# Nanobody design against a Clostridiaceae transcriptional repressor

The target is a transcriptional repressor from a Clostridiaceae bacterium.

Target sequence: MKRKAVPRKTQQRQLISKCLHELCHPSAEDVWNCVRKEIPGVNKTTIYRNLRRMVDEGELKCFMTDSGVMLFDSTLDRHYHLRCDKCGKISDIPSALFDRIAEIMQKEKQFKITDYNLTLSGICADCQERANRKTSNPDQDLGS

Starting nanobody, numbered sequentially along the chain: EVQLVESGGGLVQAGGSLRLSCVASGIDDGDFYQAWYRQPPGNERDWVATIFGDEPYLADSVKGRFTVSRDNAKNTLYLQMNSLEPEDTATYYCWDYFDAIWGQGTLVTVSS

Backbone model:
């Protein structure tokens, strides 16, 4: 039994999403170049319309550079900042758990959540490892 | 084929206002990604403002003084320039991101 072909619009949207996750803050042209590796005939207008739709739907964020080039951020909306209390390093981690908190708040408060941002403070792995090396030095335990 | 024609430039006193227009022809759909750039005499071309869909974006140097807008029925991009300063003197260009084309430019001269 032969499989049916996937509709071209659905394939294009899936490939655009893949390219957005592989690239770091790409421009629309960067996405177009990535997509055309698999679909050589895809035009820029198709890419730009999909990117605009994704921004309008809240799946992407965009920002304008000083040179007038728009960049897209696929690490959007629903990620968490971890801040190290020791060194001040800030990391981004998306978490589905906090998406469930937004759903609960929408049901309990009848309030439409459109965005959130959460910063957690702690100690990063590098700072933890450094502290562990100091405490695991065994030279001080001399029994007599 | 897309063509862009700018108009509305001229000589204006500092503190004055001008509205630039960029009429586009050959565009087949309603999706727009267009900008204004300017080139001061003897300098590089600088970004001024962009329309992406319905959302305007402005360079920091012109925020609060300039407004970018689009009339989709007339296929025309506008730049409203208020509180003009001599540093705004430049040739202003319309740019279409989709087709990667420039207009021919319109000169704005702001006298002190």
């Amino acid at each position: 039994m032969k499989r049916k072909a996937v509709p071209r619009k659905t394939q294009q949207r899936q490939l655009i999403s893949k390219c957005l996750h592989e690239l770091c803050h790409p421009s629309a042209e960067d996405v177009w170049n990535c997509v055309r590796k698999e679909i050589p005939g895809v035009n820029k207008t198709t890419i730009y319309r999909n990117l605009r739709r994704m921004v309008d739907e809240g799946e992407l964020k965009c920002f304008m550079t000083d040179s007038g080039v728009m960049l897209f951020d696929s690490t959007l909306d629903r990620h968490y900042h971890l801040r190290c209390d020791k060194c001040g390093k800030i990391s981004d981690i998306p978490s589905a758990l906090f998406d469930r908190i937004a759903e609960i708040m929408q049901k309990e408060k009848q309030f439409k959540i459109t965005d959130y941002n959460l910063t957690l403070s702690g100690i990063c792995a590098d700072c933890q490892e450094r502290a562990n090396r100091k405490t695991s030095n065994p030279d001080q335990d001399l029994g007599s | 084929e897309v063509q862009l024609v700018e108009s509305g430039g001229g000589l204006v006193q500092a503190g004055g206002s001008l509205r630039l227009s960029c009429v586009a022809s050959g565009i087949d759909d309603g999706d727009f990604y267009q900008a204004w750039y300017r080139q001061p005499p003897g300098n590089e071309r600088d970004w001024v403002a962009t329309i992406f869909g319905d959302e305007p974006y402005l360079a920091d140097s012109v925020k609060g003084r300039f407004t970018v807008s689009r009339d989709n029925a007339k296929n025309t991009l506008y730049l409203q320039m208020n509180s003009l300063e001599p540093e705004d003197t430049a040739t202003y260009y319309c740019w279409d991101y989709f087709d990667a084309i420039w207009g021919q430019g319109t000169l704005v001269t702001v006298s002190s």

All structures and outcomes here come from computer prediction, not from experimental measurement.

## CDR1 and the helix carrying target Y48, R49 and R52

The first variant of the nanobody is F32H/Y33R. In the starting design, which serves as the baseline, F32 grazes target R52 and Y33 rests against target Y48. The pair is predicted to destabilize the complex. R33 still reaches target Y48 and H32 makes only glancing contacts, but binder D31 loses its salt bridge to target R49, and binder Y97 its hydrogen bond to target G68. An added positive charge may sit poorly near the target's arginines.

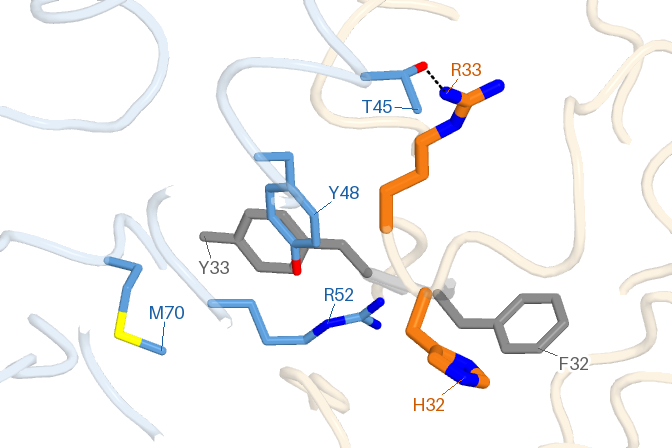
F32H/Y33R near target T45, Y48, R52 and M70, with old side chains in gray, new ones in orange and target residues in blue. The close-ups each come from a single predicted structure, whose polar contacts are dashed; the text follows the consensus of the predictions, so the two can differ.

D29V/F32W replaces an aspartate that forms a salt bridge with target R49, along with the lightly engaged F32. Predicted affinity falls. W32 finds target T45, but V29 makes no lasting contact and binder D31 no longer lies against target R49. The new aromatic contact probably does not make up for the lost charge pair.

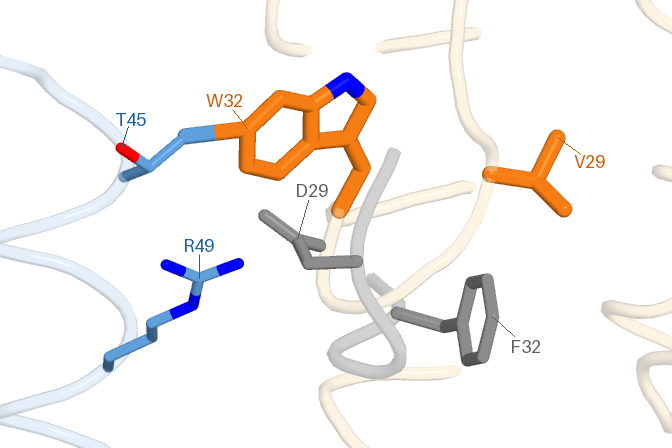
D29V/F32W with target T45 and R49.

## CDR2 and CDR3 around target V55, M64 and Y48

E55R/F98L changes a CDR2 glutamate that has no consistent partner and a CDR3 phenylalanine that leans on target Y48. This variant ranks higher and becomes the baseline. R55 lies against target V55 and forms a salt bridge with target D56, while L98 keeps the contact with target Y48. Reversing the charge near an acidic residue is a plausible source of the gain, though the leucine may also contribute.

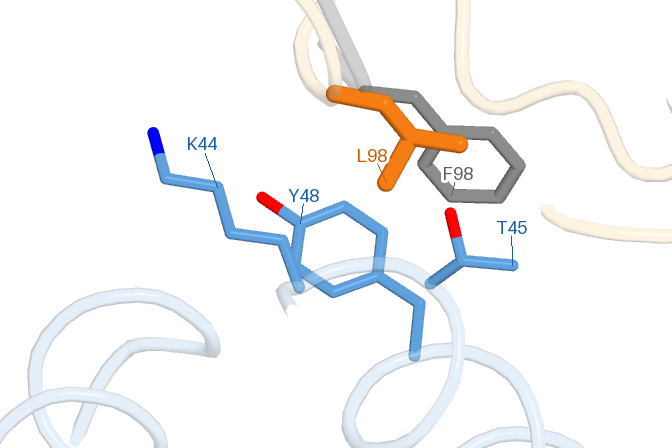
F98L beside target K44, T45 and Y48.

D29Q/G53Q takes the charge from the CDR1 partner of target R49 and adds a side chain to a CDR2 glycine that brushes target R52. The result is predicted to be strongly deleterious. Q29 does not engage, and Q53 only skims target R52 and V55. Binder F52 gains target C62, but the R55 salt bridge disappears, as does the hydrogen bond from framework Y37 to the backbone of target S67. Both the missing acid and crowding at position 53 could be responsible.

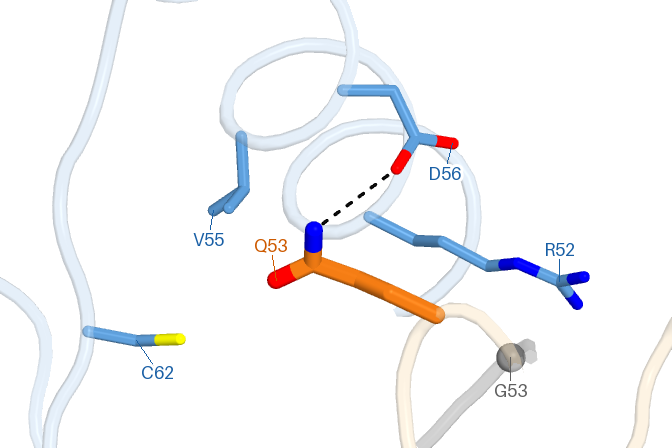
G53Q among target R52, V55, D56 and C62.

R55E/Y57I/Y97K alters the arginine paired with target D56, a CDR2 tyrosine covering target M64 and M70, and a CDR3 tyrosine hydrogen-bonded to the backbone of target G68. It ranks far lower. The model cannot place this nanobody reliably, so its contacts are unknown. The starting design docked with E55, which points toward the loss of one or both tyrosines.

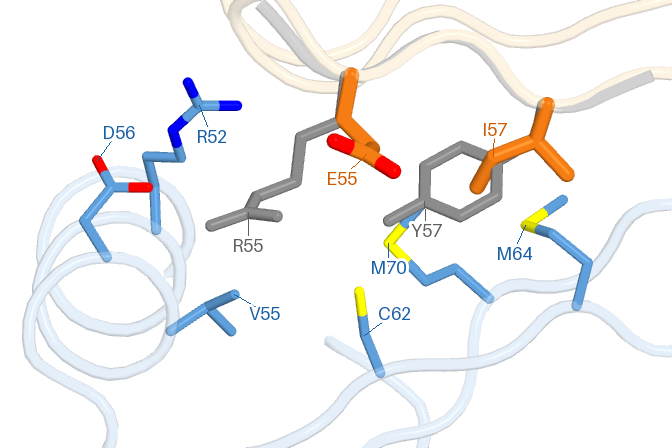
R55E and Y57I with target R52, V55, D56, C62, M64 and M70.

In Y97L/L98M, both mutations fall in CDR3, where Y97 bonds to target G68 and L98 meets target Y48. The combination is predicted to be damaging. M98 contacts target T45 as well as Y48, but L97 only brushes target K44 and Y48. Leucine has no hydroxyl to offer a backbone, and the missing hydrogen bond may explain the decline.

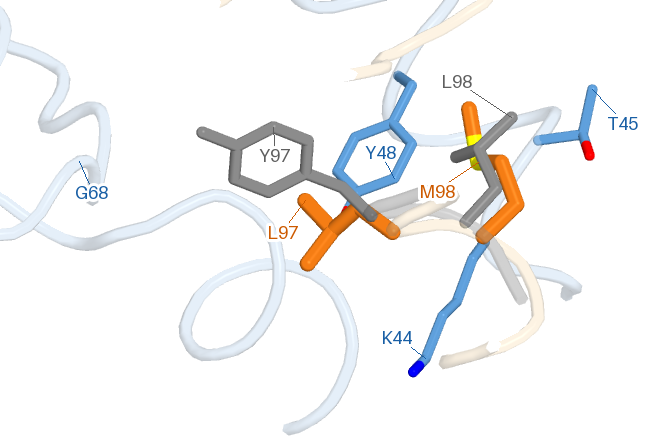
Y97L/L98M near target K44, T45, Y48 and G68.

F52L/Y57H substitutes two CDR2 aromatics. F52 nestles among target L51, R52, M70 and F72, and Y57 covers target M64 and M70. Predicted affinity drops steeply, and no dependable binding mode emerges. A smaller leucine and a more polar histidine would probably cover this largely hydrophobic surface less well.

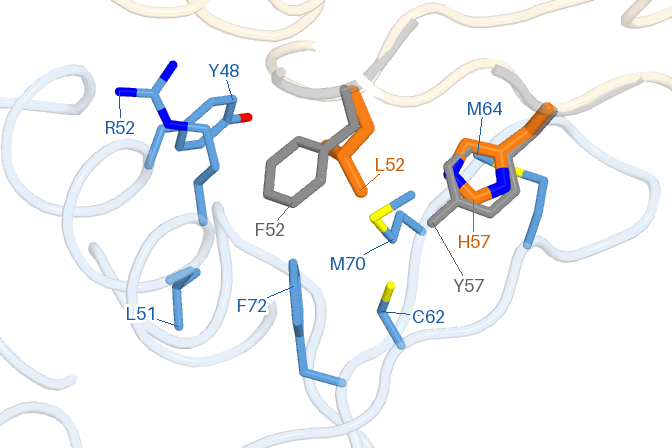
F52L/Y57H laid onto the baseline pose, with target Y48, L51, R52, C62, M64, M70 and F72.

## Target R49 and R52 and the neighboring hydrophobic patch

D31Y/Y57Q exchanges the CDR1 aspartate that pairs with target R49 and R52, together with the tyrosine over the target's methionines. The variant is predicted to destabilize the complex severely, and its placement is uncertain. It gives up both charge complementarity and an aromatic surface, and either loss could matter.

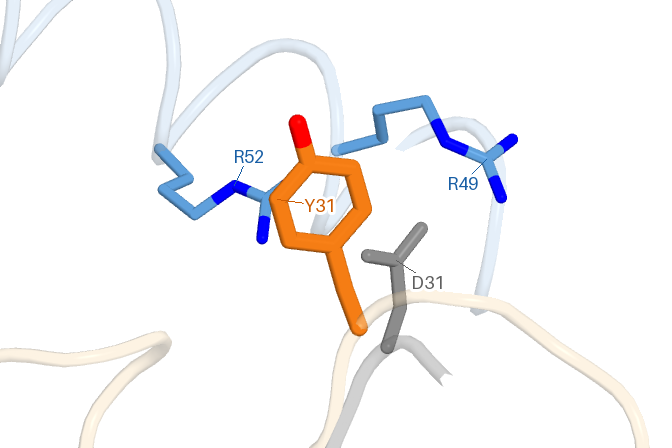
D31Y laid onto the baseline pose, beside target R49 and R52.

G30D/L58Y changes a CDR1 glycine and a CDR2 leucine, neither of which holds a contact with the target. The pair is predicted to be beneficial and is carried forward. D30 engages target R52 through a salt bridge and a backbone hydrogen bond, while Y58 stays out of contact. Target M70 now meets binder Y97 instead of Y57. Another acid facing the arginines is the likeliest explanation, although an indirect effect of Y58 is possible.

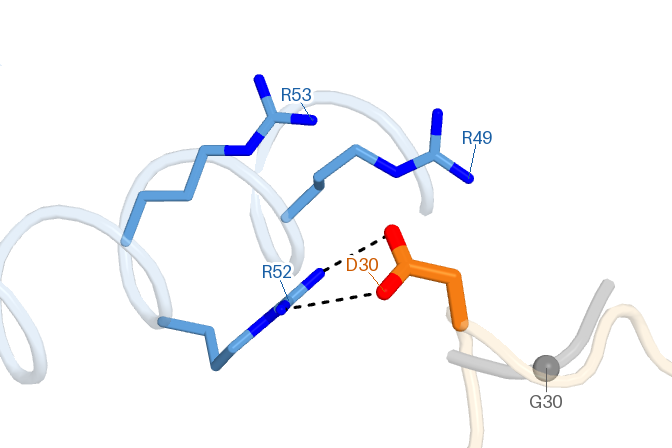
G30D near target R49, R52 and R53, with the earlier binder laid onto the new pose.

T50L/Y97N involves a CDR2 threonine that touches target M64, and the tyrosine that now lies against target Y48 and M70 while bonding to G68. It ranks much lower. L50 keeps target M64 and N97 forms a hydrogen bond with target Y48, but position 97 lets go of target G68 and M70. Among other rearrangements, binder Y37 loses its bond to target S67. Asparagine may be too short to stand in for tyrosine, and leucine may be too bulky at position 50.

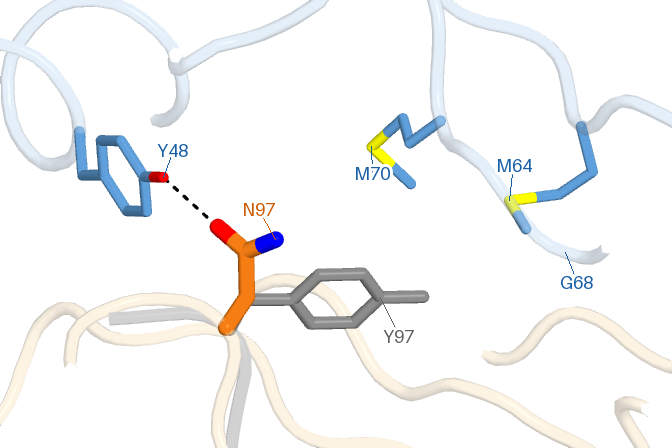
Y97N with target Y48, M64, G68 and M70.

T50D/F52Y changes the same threonine and the phenylalanine set among target L51, R52, M70 and F72. The predicted effect is highly deleterious, with no trustworthy docked structure. Both mutations bring more polar groups to a greasy surface, where shedding water from a carboxylate or a hydroxyl is likely to be costly.

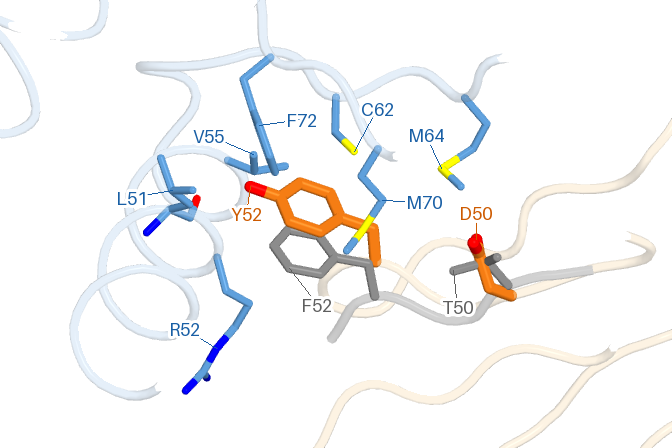
T50D/F52Y laid onto the baseline pose, with target L51, R52, V55, C62, M64, M70 and F72.

Y33R/Y57R puts arginine in place of two tyrosines, the first contacting target Y48 and R52, the second target C62 and M64. Predicted affinity falls sharply, and the model again fails to settle on a pose. Losing the rings while adding positive charge near the target's basic helix is a plausible cause.

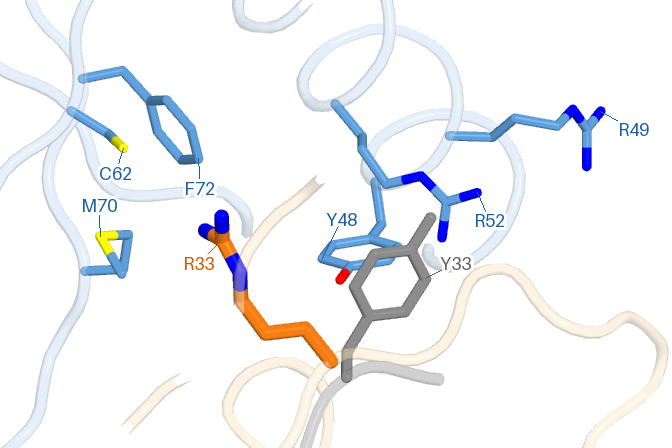
Y33R amid target Y48, R49, R52, C62, M70 and F72.

## The rim at target K44 and D56

Q34L/R55H/A100E changes two residues without regular target contacts, Q34 in CDR1 and A100 in CDR3. It also replaces R55, which pairs with target D56 and both touches target V55 and bonds to its backbone. The variant is predicted to be advantageous and becomes the baseline.

E100 forms a salt bridge with target K44, despite lying near the like-charged target E29, and binder L98 gains target T45. H55 keeps only the packing against target V55, and L34 makes no contact. The new salt bridge may drive the gain, but no variant separates the three mutations. Evidently the design can do without a salt bridge to target D56.

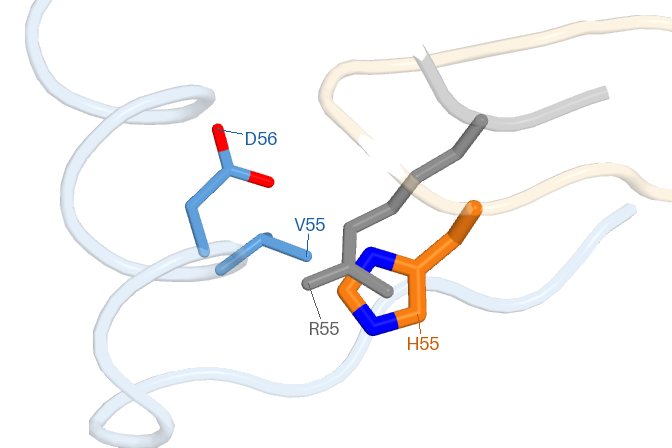
R55H next to target V55 and D56.

T50I/L98I places isoleucine where T50 meets target M64 and where L98 spans target K44, T45 and Y48. It is predicted to be very damaging. I50 adds target M70, while I98 gives up target T45. Despite some gains elsewhere, framework Y37 and W47 both lose target S67. The Y37 bond also vanished in the variant carrying T50L, suggesting that a larger residue at position 50 pushes the framework away from this target loop.

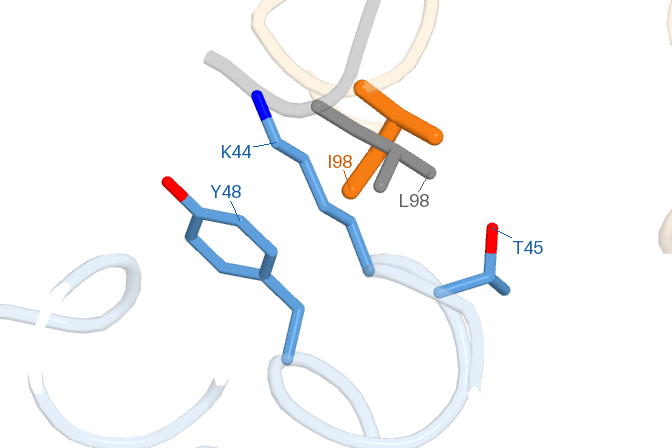
L98I beside target K44, T45 and Y48.

D31I/H55W replaces an acid paired with target R49 and the histidine resting on target V55. This variant ranks far below the baseline. I31 contacts target T45 and Y48 and makes a backbone hydrogen bond with target R52, and W55 bonds to target D56. However, the D31 salt bridge is gone, binder F52 leaves target L51, and binder D54 loses its backbone hydrogen bond with target D56. The new contacts apparently cannot offset these losses.

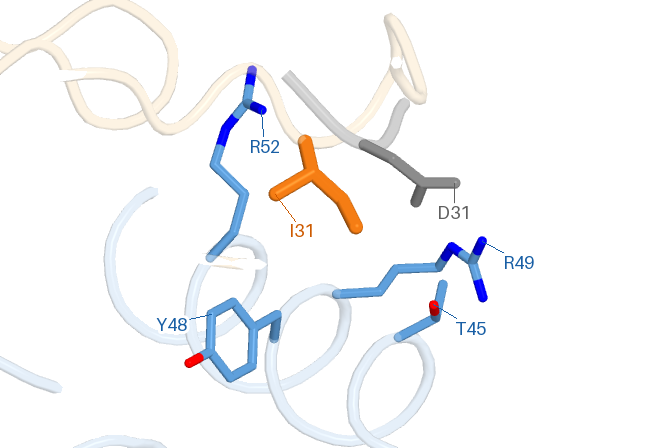
D31I with target T45, Y48, R49 and R52.

## The aromatic contacts along the target's strands and helix

D31K/Y57R makes two positions basic: the aspartate partner of target R49 and the tyrosine lying on target C62 and M64. Predicted affinity declines. R57 retains both neighbors and adds a hydrogen bond to the backbone of target C62, but K31 has no stable partner. Binder D30 picks up a salt bridge with target R52 and binder F32 moves onto target Y48 and R49, which may soften the cost of reversing a charge beside the arginines.

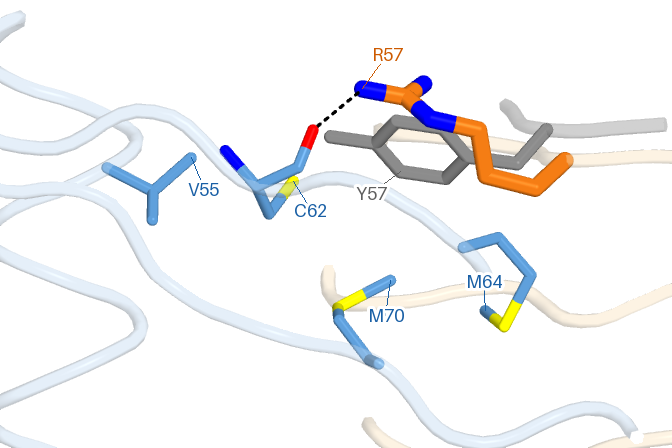
Y57R near target V55, C62, M64 and M70.

Y33V/Y57D shrinks the tyrosine against target Y48 and R52 and the one against target C62 and M64. The complex is predicted to be greatly destabilized. V33 only grazes target Y48 and M70. D57 touches target M64 and bonds to its backbone, but loses target C62. A new hydrogen bond seems a poor exchange for the surface that the rings covered.

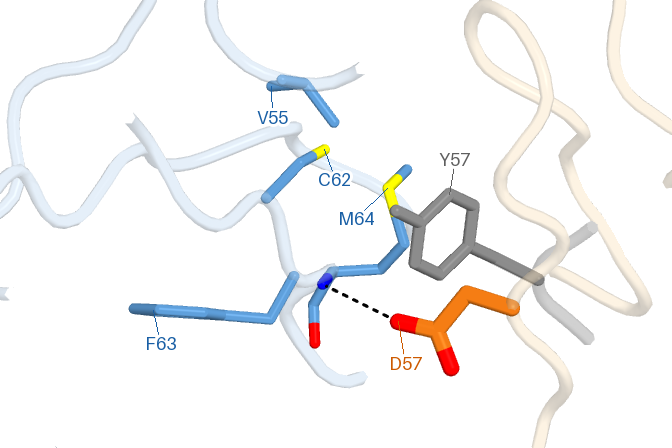
Y57D with target V55, C62, F63 and M64.

Y33W/F52L enlarges the ring that meets target Y48 and R52, and trims the one surrounded by target L51, R52, V55, M70 and F72. It ranks much lower. The nanobody shifts: W33 takes over target R52, M70 and F72, L52 is left with target C62, and binder D54 and H55 lose their contacts with target D56 and V55. Tryptophan seems to occupy part of the phenylalanine's site at the expense of the CDR2 contacts around it.

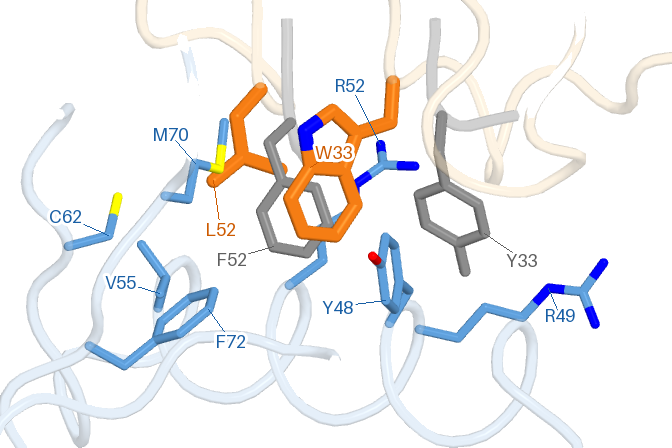
Y33W/F52L with target Y48, R49, R52, V55, C62, M70 and F72.

## What the target asks of a binder

The best design carries G30D/Q34L/E55H/L58Y/F98L/A100E relative to the start. It ranks far higher than the starting nanobody, and its interface is predicted with confidence.

Final sequence: EVQLVESGGGLVQAGGSLRLSCVASGIDDDDFYLAWYRQPPGNERDWVATIFGDHPYYADSVKGRFTVSRDNAKNTLYLQMNSLEPEDTATYYCWDYLDEIWGQGTLVTVSS

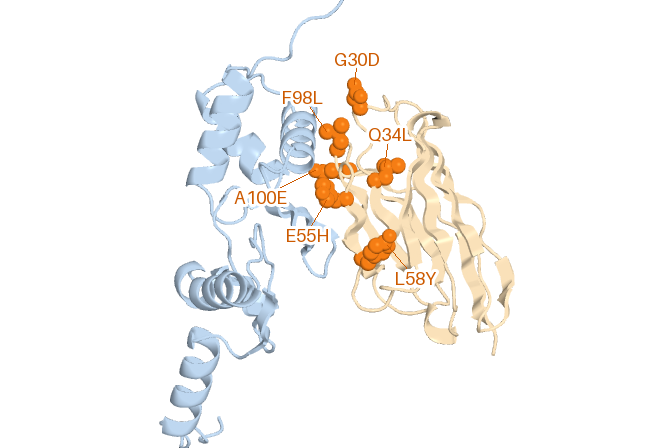
The whole final complex, with the target in pale blue, the binder in pale orange and the side chains that differ from the start as orange spheres.

The predictions favor an aromatic center on the binder. F52 fills the patch formed by target L51, R52, V55, M70 and F72, Y33 lies against target Y48 and R52, and Y57 covers target C62 and M64. Y97 combines packing against target Y48 and M70 with a hydrogen bond to the backbone of target G68. Every variant that replaces one of these rings ranks lower, although each carries other mutations too.

Around that center, the predictions favor acids on the binder at positions 29 to 31, near target R49 and R52, and at position 100, opposite target K44. Leucine suits binder position 98, and either histidine or arginine can lie against target V55 from binder position 55. A small, uncharged T50 appears to leave room for framework Y37 and W47 to hold the target loop at S67 and G68.

The changes to avoid, by these predictions, are removing acids from CDR1 or adding positive charge there, putting bulk or charge at binder position 50, and trading the central rings for an extra polar contact.